# Varying a nanobody against a YdhG-like protein

Let us begin with a lysine. It stood on a strand of our target, a YdhG-like domain-containing protein from Actinomycetes, where it met both acidic and hydrophobic side chains of a nanobody. Every structure and binding outcome here was predicted by computer, and none came from an experiment.

Target sequence: MGDVDKILEKGGALTRQVHELLLELFPDAVLTADDENIGYGTTTGYKGLKFTVAPFSGYVRLGIAGGAALDDPANLMQGTGKVHRHLKVRSAGQLADPALRDLLAAALE

Starting nanobody: EVKLVESGGGLVQPGGSLRLSCAASGFTSDIDLMGWYRQTPGKQRDLVADIDDDGNTDYGDSVKGRFTISRDNTKNTVYLQMNSLKPEDTAVYYCAALDDAFVGWLYWGQGTQVTVSS

Computed backbone of the complex, before any changes:
């Protein structure tokens, strides 16, 4: 998918590392993209969307569909909305945290 | 229709101050996060500051201590007070808002130019 590849190149190593973790956890993800975001979902539409990834200077913003309903004992997520949550990934070290992996796995259930 | 309108940009000398405002309209659900990003040609947008509905803030390292973000939830308006401006702060500043209805979706304003030059 050309647009996914463009976002990965723009985002560099950290964005690619987030992408690889998400594909490890969600190998059957249907990938979508716009100018800024990669979507990871069960379908190409919003209803099936599980995660989004958007690169910025110095961090990757990771959107978590339905995150407000998830337990977050490590307090990793941000957001005050009723349904969704997000977090900023600023380093590869954050991706090594088992609490993050557990949280992302829970979002897929 | 969702609309973000920035104002307050302009030309200022080093050491000067500017205050940016951004008014959001057309959102049908709550706005979770509002913030400011900046961009120079050929580079990715860089987080300047954001603020959530509860008033929690996050700042880019290069602006901490000089810039202050604030938010008026009754007006869906976010403000950026920029003090001690430096030439490296020169950029287009974009207002951004996260609609609670969408996963990870940011809406963007048109941008306002801030130029710090003697």
């Amino acid at each position: 998918m050309g647009d996914v590849d463009k976002i990965l190149e723009k985002g560099g190593a950290l964005t690619r590392q987030v992408h690889e973790l998400l594909l490890e956890l969600f190998p059957d993800a249907v990938l979508t993209a716009d100018d800024e975001n990669i979507g990871y979902g069960t379908t190409t539409g919003y209803k099936g969307l599980k995660f989004t990834v958007a690169p910025f200077s110095g961090y990757v913003r990771l959107g978590i569909a339905g995150g407000a309903a998830l337990d977050d004992p490590a307090n990793l997520m941000q957001g005050t909305g009723k349904v969704h949550r997000h977090l900023k990934v600023r380093s590869a070290g954050q991706l090594a945290d088992p609490a993050l992996r557990d949280l992302l796995a829970a979002a897929l259930e | 229709e969702v609309k973000l309108v920035e104002s307050g940009g302009g030309l200022v000398q080093p050491g000067g101050s500017l205050r940016l405002s951004c008014a959001a309209s057309g959102f049908t659900s709550d706005i979770d996060l509002m913030g400011w990003y900046r961009q120079t040609p050929g580079k990715q947008r860089d987080l300047v500051a954001d603020i959530d509905d509860d008033g929690n803030t996050d700042y880019g390292d290069s602006v901490k201590g000089r810039f202050t973000i604030s938010r008026d939830n009754t007006k869906n308006t976010v403000y950026l007070q920029m003090n001690s401006l430096k030439p490296e702060d020169t950029a287009v500043y974009y207002c951004a808002a996260l609609d609670d209805a969408f996963v990870g979706w940011l809406y963007w304003g048109q941008g306002t130019q801030v130029t710090v030059s003697s």

Numbering runs sequentially along each chain and follows no antibody scheme. Our lysine, target Lys88, formed salt bridges with binder Asp50 and Asp58 and lay against binder Leu47. Elsewhere, the nanobody's framework covered target Phe56 and Tyr59. Its binding loops CDR1 and CDR2 met target Thr80, while CDR3 reached target Tyr46, Thr52 and His84.

## Asp53→Ser

We start in CDR2, where Asp53, which only grazed target Thr80, became serine. The design ranked better than the starting nanobody and became the running best.

Ser53 hydrogen-bonded to Thr80. Hydrogen bonds also appeared from binder Asp32 to target His86, and from binder Asp100 to the backbone of target Val83 and His84. A small neutral side chain may have eased repulsion within this acidic stretch of CDR2.

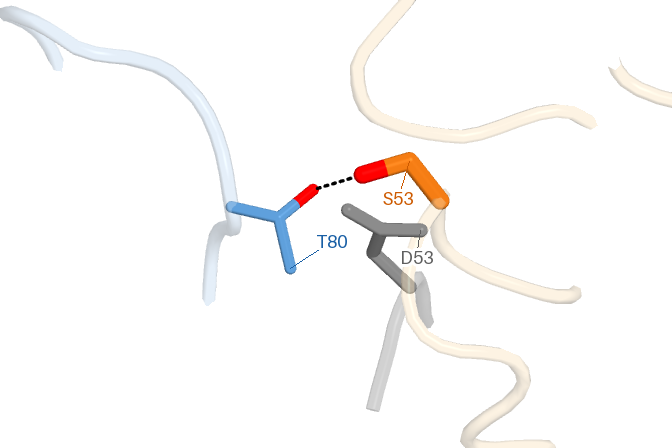
Asp53→Ser beside target Thr80, with the old side chain gray, the new one orange and the target blue. Dashes in these pictures mark polar contacts in a single prediction; some don't hold up in repeat predictions, and the text doesn't count them.

## Phe102→Arg/Val103→Leu

In CDR3, Phe102 rested on target Tyr46, while Val103 nestled among target Leu49, Thr52, Ile64, Ala65 and His84. With arginine and leucine in their places, the design was inferior to the running best by the score.

Arg102 still touched Tyr46, but Leu103 kept only Leu49 and Ala65 and lost a backbone hydrogen bond to Thr52. Leucine perhaps fitted this patch poorly, although the arginine may also have contributed.

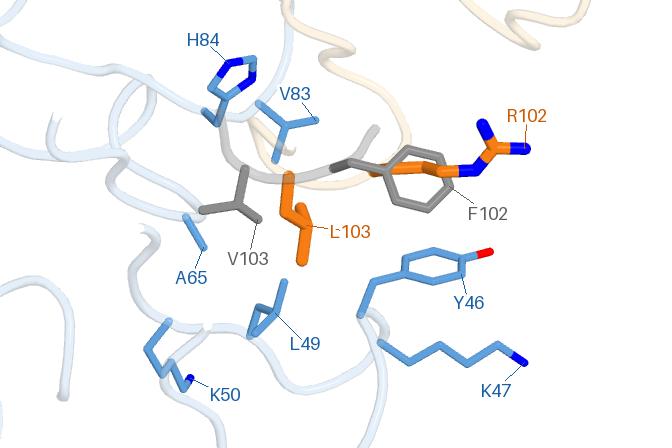
Phe102→Arg/Val103→Leu among target Tyr46, Leu49, Ala65 and His84.

## Leu106→Ile

Leu106 in CDR3 lay against target Phe56, its backbone hydrogen-bonded to target Asn37. Exchanging it for isoleucine left the ranking essentially unchanged, and leucine stayed.

Ile106 preserved those contacts and reached target Ala54, while binder Leu47 parted from target Tyr59. A hydrophobic side chain of the same size apparently served about equally well.

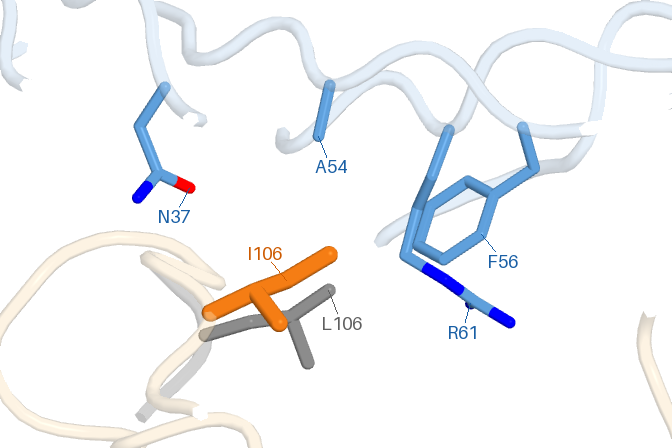
Leu106→Ile with target Asn37, Ala54, Phe56 and Arg61.

## Asp54→Glu/Asp100→Tyr

Asp54 in CDR2 touched target Thr80, and Asp100 in CDR3 hydrogen-bonded to the backbone of target Lys82, Val83 and His84. Changing them to glutamate and tyrosine was predicted to diminish binding.

Glu54 stayed on Thr80. Tyr100 leaned on His84 without aspartate's side-chain bonds, and binder Asp32 lost hydrogen bonds to Thr80. A looser hold on this target loop was a plausible cause, though the mutations were not separated.

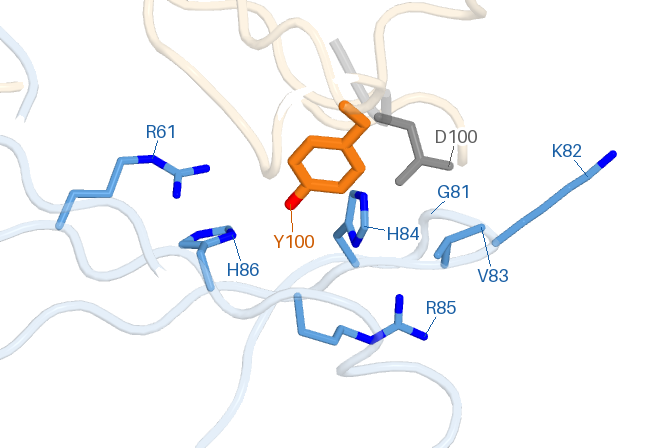
Asp100→Tyr beside the target stretch from Gly81 to His86.

## Phe102→Lys/Trp105→Leu

Now consider two aromatic residues of CDR3. Phe102 touched target Tyr46, while Trp105 spread across target Thr32, Ala33, Asp34, Asn37 and Tyr46, hydrogen-bonding to Asp34. The design with lysine and leucine ranked far better, and both mutations were carried forward.

Lys102 remained on Tyr46, and Leu105 touched only Asn37. Notice that contacts were lost, so they did not explain the gain, and neither mutation could be credited alone.

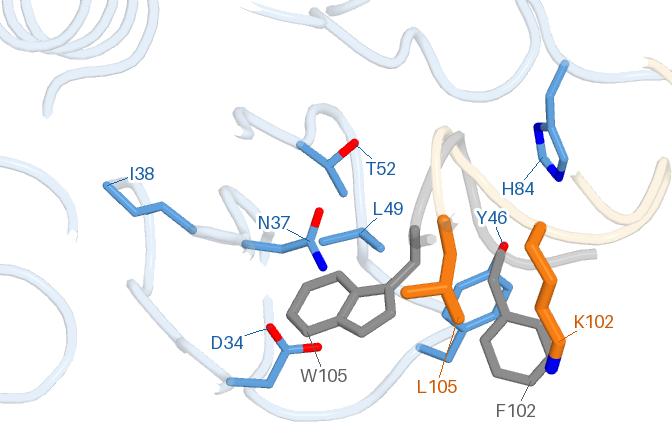
Phe102→Lys/Trp105→Leu with target Asp34, Asn37 and Tyr46.

## Gly104→Lys/Leu106→Val

Gly104 in CDR3 sat at the edge of contact with target Thr52, Arg61 and Gly63, and binder Leu106 met target Phe56. By the score, introducing lysine and valine gave a far inferior design.

Lys104 formed a salt bridge with target Asp34, but Val106 had no stable contact, and binder Tyr37 lost its hydrogen bond to target Arg61. Crowding at 104, shorter reach at 106, or both may have outweighed the new charge pair.

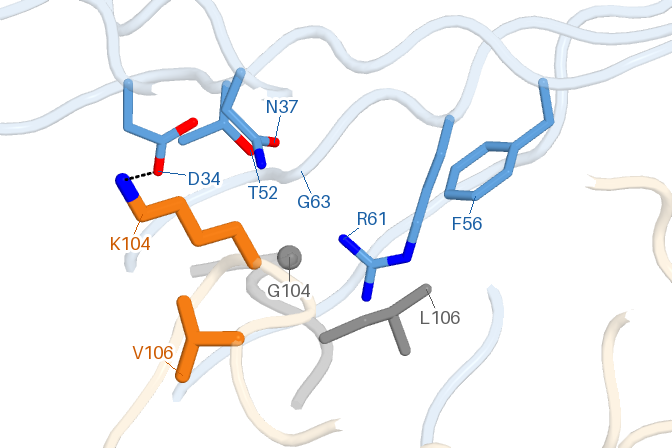
Gly104→Lys/Leu106→Val near target Asp34, Thr52, Phe56 and Arg61.

## Ser53→Asp/Leu106→Ala

Here Ser53, hydrogen-bonded to target Thr80, returned to aspartate, and Leu106, resting on target Phe56, became alanine. Predicted binding was greatly diminished.

This time Asp53 also bonded to Thr80, whereas Ala106 made no lasting contact. As with valine, leaving Phe56 probably carried a cost, though the restored charge at 53 may have added to it.

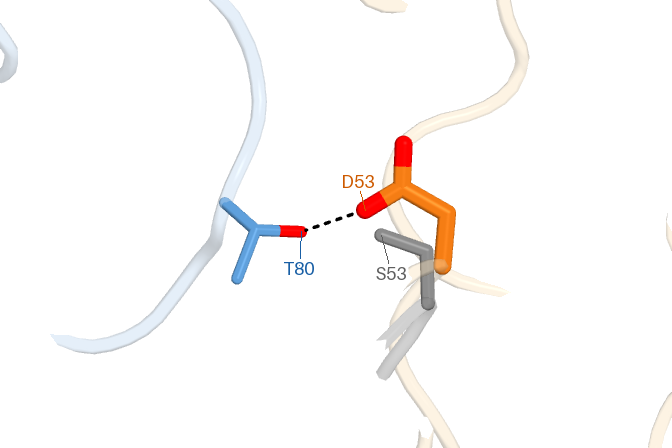
Ser53→Asp next to target Thr80.

## Asp52→Trp

Asp52 in CDR2 sat against target Thr80. With tryptophan there, the design ranked far worse than the running best.

The ring lay on target Gln78, Gly79 and His86 instead. Farther away, binder Val103 lost its hold on target Thr52, and binder Tyr37 its packing with target Tyr59, suggesting that the added bulk had shifted the nanobody.

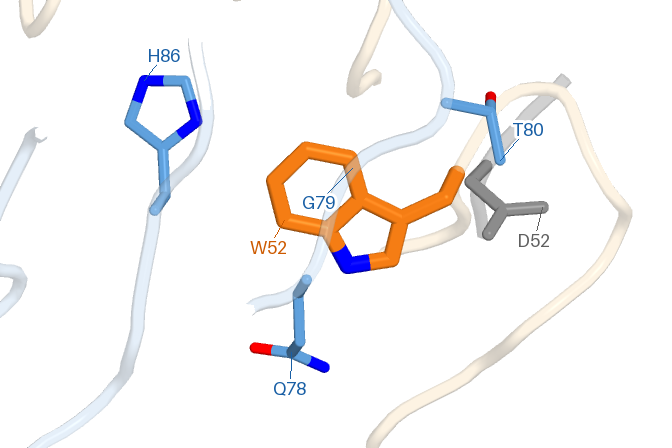
Asp52→Trp with target Gln78, Gly79, Thr80 and His86.

## Asp100→Ile

In the running best, Asp100 touched target Gly81 and hydrogen-bonded to the backbone of target Lys82. Isoleucine at this position was predicted to diminish binding sharply.

Ile100 rested against target Thr80 and Gly81, but a hydrocarbon side chain cannot accept a hydrogen bond. This single mutation suggested that the target loop needed a polar partner.

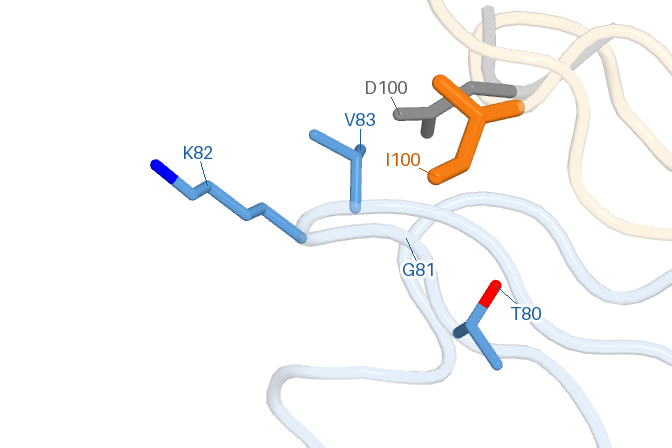
Asp100→Ile alongside target Thr80, Gly81, Lys82 and Val83.

## Asp50→Ile/Asp52→Pro

We return to target Lys88 and its salt bridge with Asp50 in CDR2. That aspartate became isoleucine, while binder Asp52, beside target Thr80, became proline. The result was far inferior by the score.

The nanobody could not be placed reliably, so there were no new contacts to read. Losing the charge pair or distorting CDR2 with proline could each have been responsible.

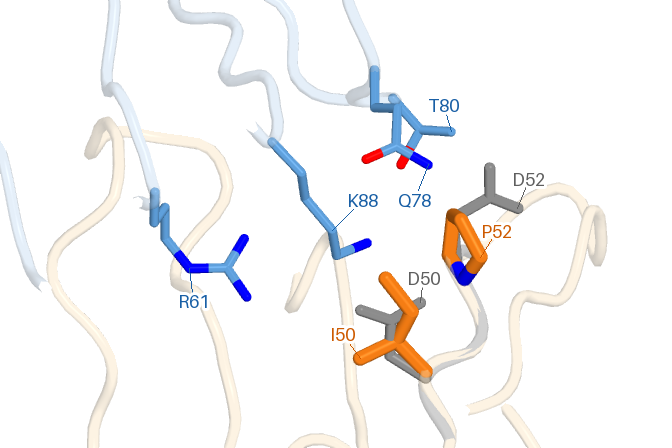
Asp50→Ile/Asp52→Pro laid onto the earlier design's pose, with target Arg61, Gln78, Thr80 and Lys88.

## Asp52→Glu

This mutation kept the charge of Asp52, the neighbour of target Thr80, and lengthened the side chain by a carbon. It ranked worse.

Glu52 left Thr80 and hydrogen-bonded to target Gln78 and the backbone of Gly79. Like tryptophan, it found new partners without benefit, which suggested that a short side chain suited this space.

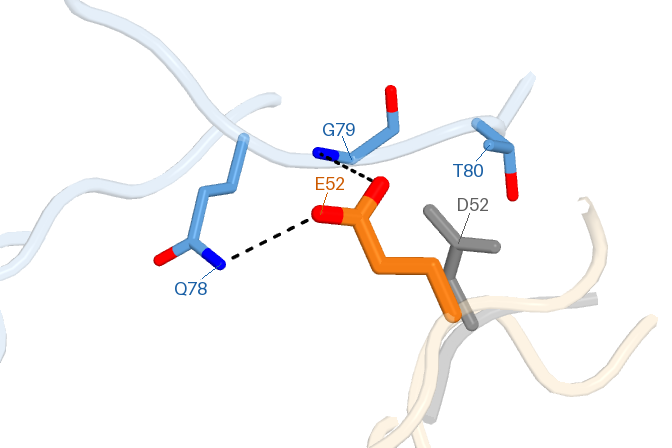
Asp52→Glu near target Gln78, Gly79 and Thr80.

## Asp30→Ile/Leu105→Thr

Asp30 in CDR1 had no persistent target contact, and Leu105 in CDR3 touched target Asn37. Isoleucine and threonine together were predicted to boost binding, and this design became the running best.

Ile30 likewise found no steady partner. Thr105 kept Asn37 and added target Thr52, while binder Asp100 regained its bond to the backbone of target Val83 and binder Lys102 left target Tyr46. Compact threonine may have let CDR3 settle more closely, but an indirect effect of Ile30 remained possible.

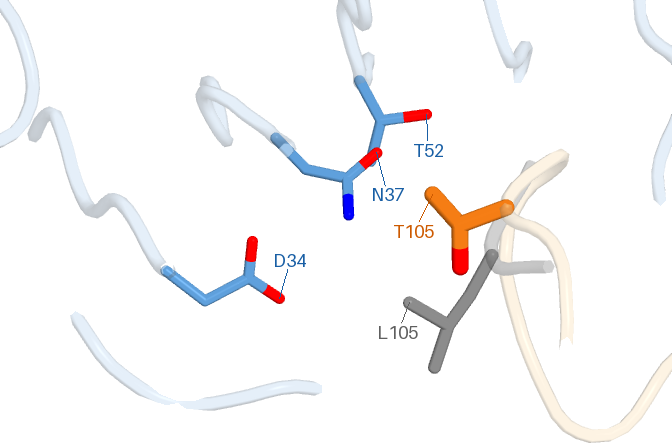
Leu105→Thr with target Asp34, Asn37 and Thr52.

## Asp100→Tyr/Leu106→Glu

Asp100 now bonded along the target backbone from Lys82 to His84, and Leu106 lay against target Phe56 and Arg61. Substituting tyrosine and glutamate produced a design that ranked far worse.

No dependable model of the complex emerged. Removing the loop's acidic partner and putting a charge into a hydrophobic contact were both plausible causes.

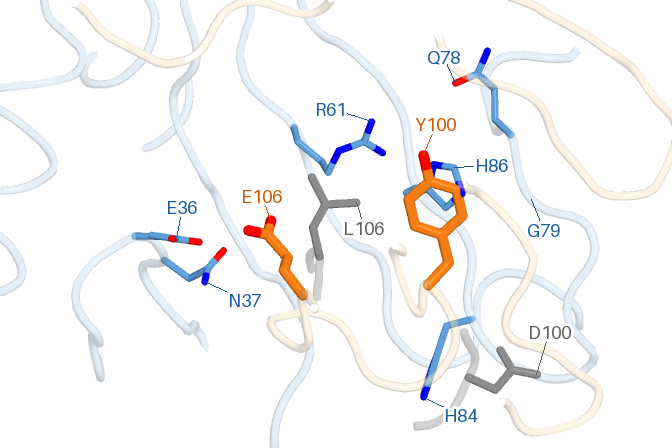
Asp100→Tyr/Leu106→Glu laid onto the earlier design's pose, near target Glu36, Arg61, His84 and His86.

## Asp100→Ala/Ala101→Val

Next to Asp100 and its bonds to that loop, the backbone of binder Ala101 hydrogen-bonded to target Tyr46. A large loss of binding was predicted when they became alanine and valine, respectively.

Again the nanobody's placement was uncertain. Alanine could not supply aspartate's side-chain bonds, a likely cost, although the extra bulk at 101 was never tested alone.

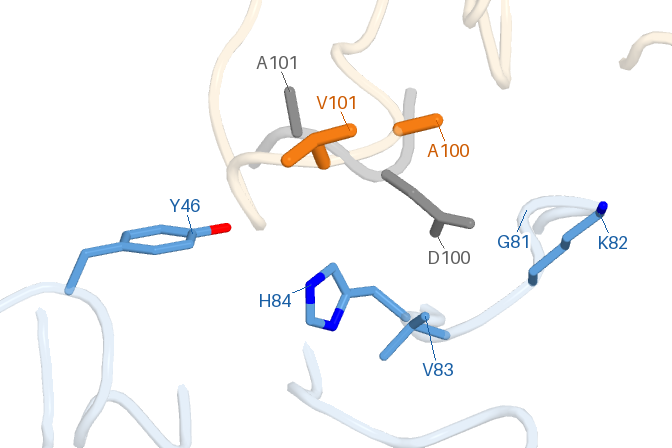
Asp100→Ala/Ala101→Val with target Tyr46 and Gly81 through His84.

## Asp32→Ser/Thr105→Ser

Asp32 in CDR1 touched target Gly79 and hydrogen-bonded to target Thr80 and His86, while binder Thr105 met target Asn37 and Thr52. Serine at both positions was far inferior by the score.

Ser32 retained only a bond from its backbone to Thr80. Ser105 hydrogen-bonded to Asn37 but left Thr52. Either the thinner polar network or the loss of threonine's methyl group could have mattered.

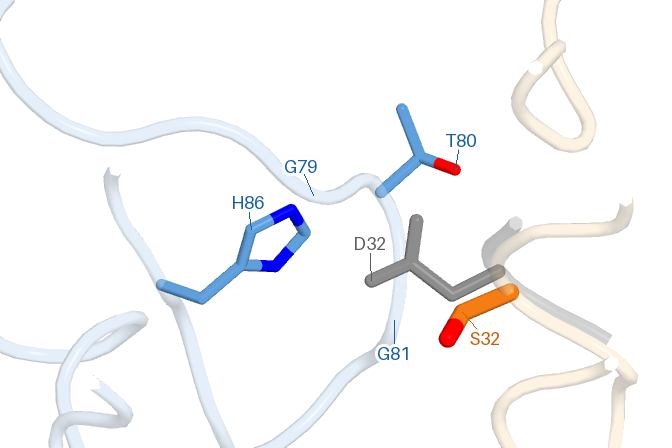
Asp32→Ser among target Gly79, Thr80, Gly81 and His86.

## Asp32→Asn/Ala101→Tyr

Asp32, the partner of target Thr80 and His86, became its neutral counterpart asparagine, and Ala101, backbone-bonded to target Tyr46, became tyrosine. Against the running best, the pair ranked far worse.

Asn32 still bonded to Thr80 but no longer to His86. Tyr101 added a backbone bond to target His84, while binder Asp100 lost its bond to target Lys82. The charge at 32 may have been important, or tyrosine may have displaced its neighbour.

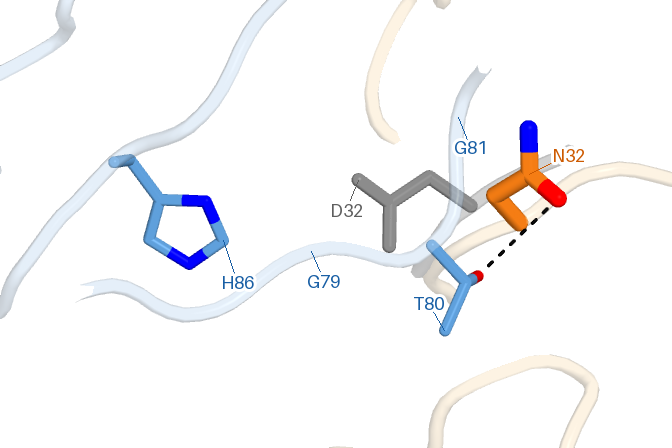
Asp32→Asn with target Gly79, Thr80, Gly81 and His86.

## Asp100→Glu

Asp100, bonded to the backbone of target Lys82, Val83 and His84, was lengthened to glutamate. This was predicted to diminish binding.

Glu100 merely touched target Gly81, and the hydrogen bonds were gone. Since the charge was unchanged, the loop probably favored aspartate's particular reach.

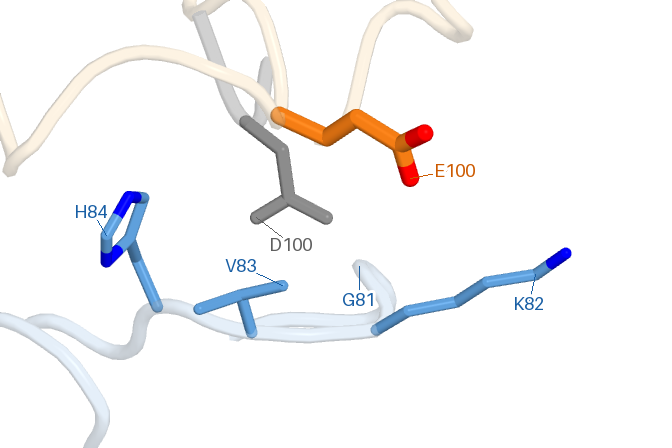
Asp100→Glu beside target Gly81, Lys82, Val83 and His84.

## Asp30→Ile/Asp53→Ser/Phe102→Lys/Trp105→Thr

The best design overall carried these four changes from the starting nanobody and ranked far better than it. Its interface was modelled with confidence.

Final sequence: EVKLVESGGGLVQPGGSLRLSCAASGFTSIIDLMGWYRQTPGKQRDLVADIDSDGNTDYGDSVKGRFTISRDNTKNTVYLQMNSLKPEDTAVYYCAALDDAKVGTLYWGQGTQVTVSS

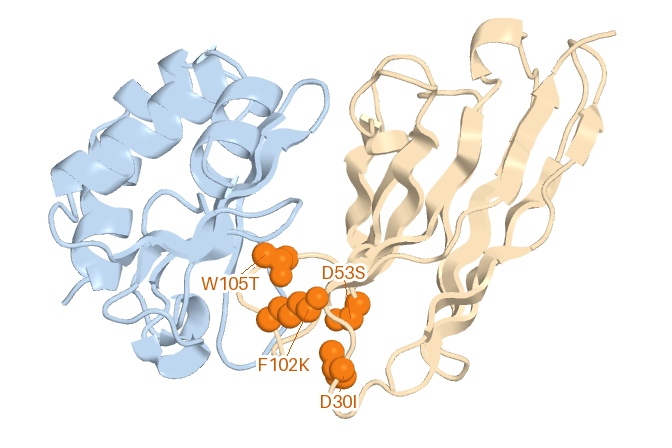
The whole final complex, with the target pale blue, the binder pale orange and the side chains that differ from the start as orange spheres.

So what did this target want? Above all, the predictions favored short polar side chains along its stretch from Gly79 to His86. Binder Asp100 bonded to the backbone there, and every design that replaced it ranked worse, even with glutamate. Binder Asp32 linked target Thr80 and His86, while compact Asp52 and neutral Ser53 also met Thr80.

In the best model, binder Asp50 and Asp58 answered the target's basic patch of Arg61, Lys88 and Arg90. Framework Tyr37 and Trp108 covered target Phe56, and framework Arg45 paired with target Glu36, though these framework positions were never varied.

In CDR3, the predictions favored moderate size: valine at 103, glycine at 104, threonine at 105, and leucine or isoleucine at 106 to reach target Phe56. Most of that evidence came from paired mutations, as did the support for binder Ile30 and Lys102.

The designs to avoid, by these predictions, were those that enlarged binder position 52, shortened 106, or gave up the aspartates at 32, 50 or 100, even when new contacts appeared in exchange.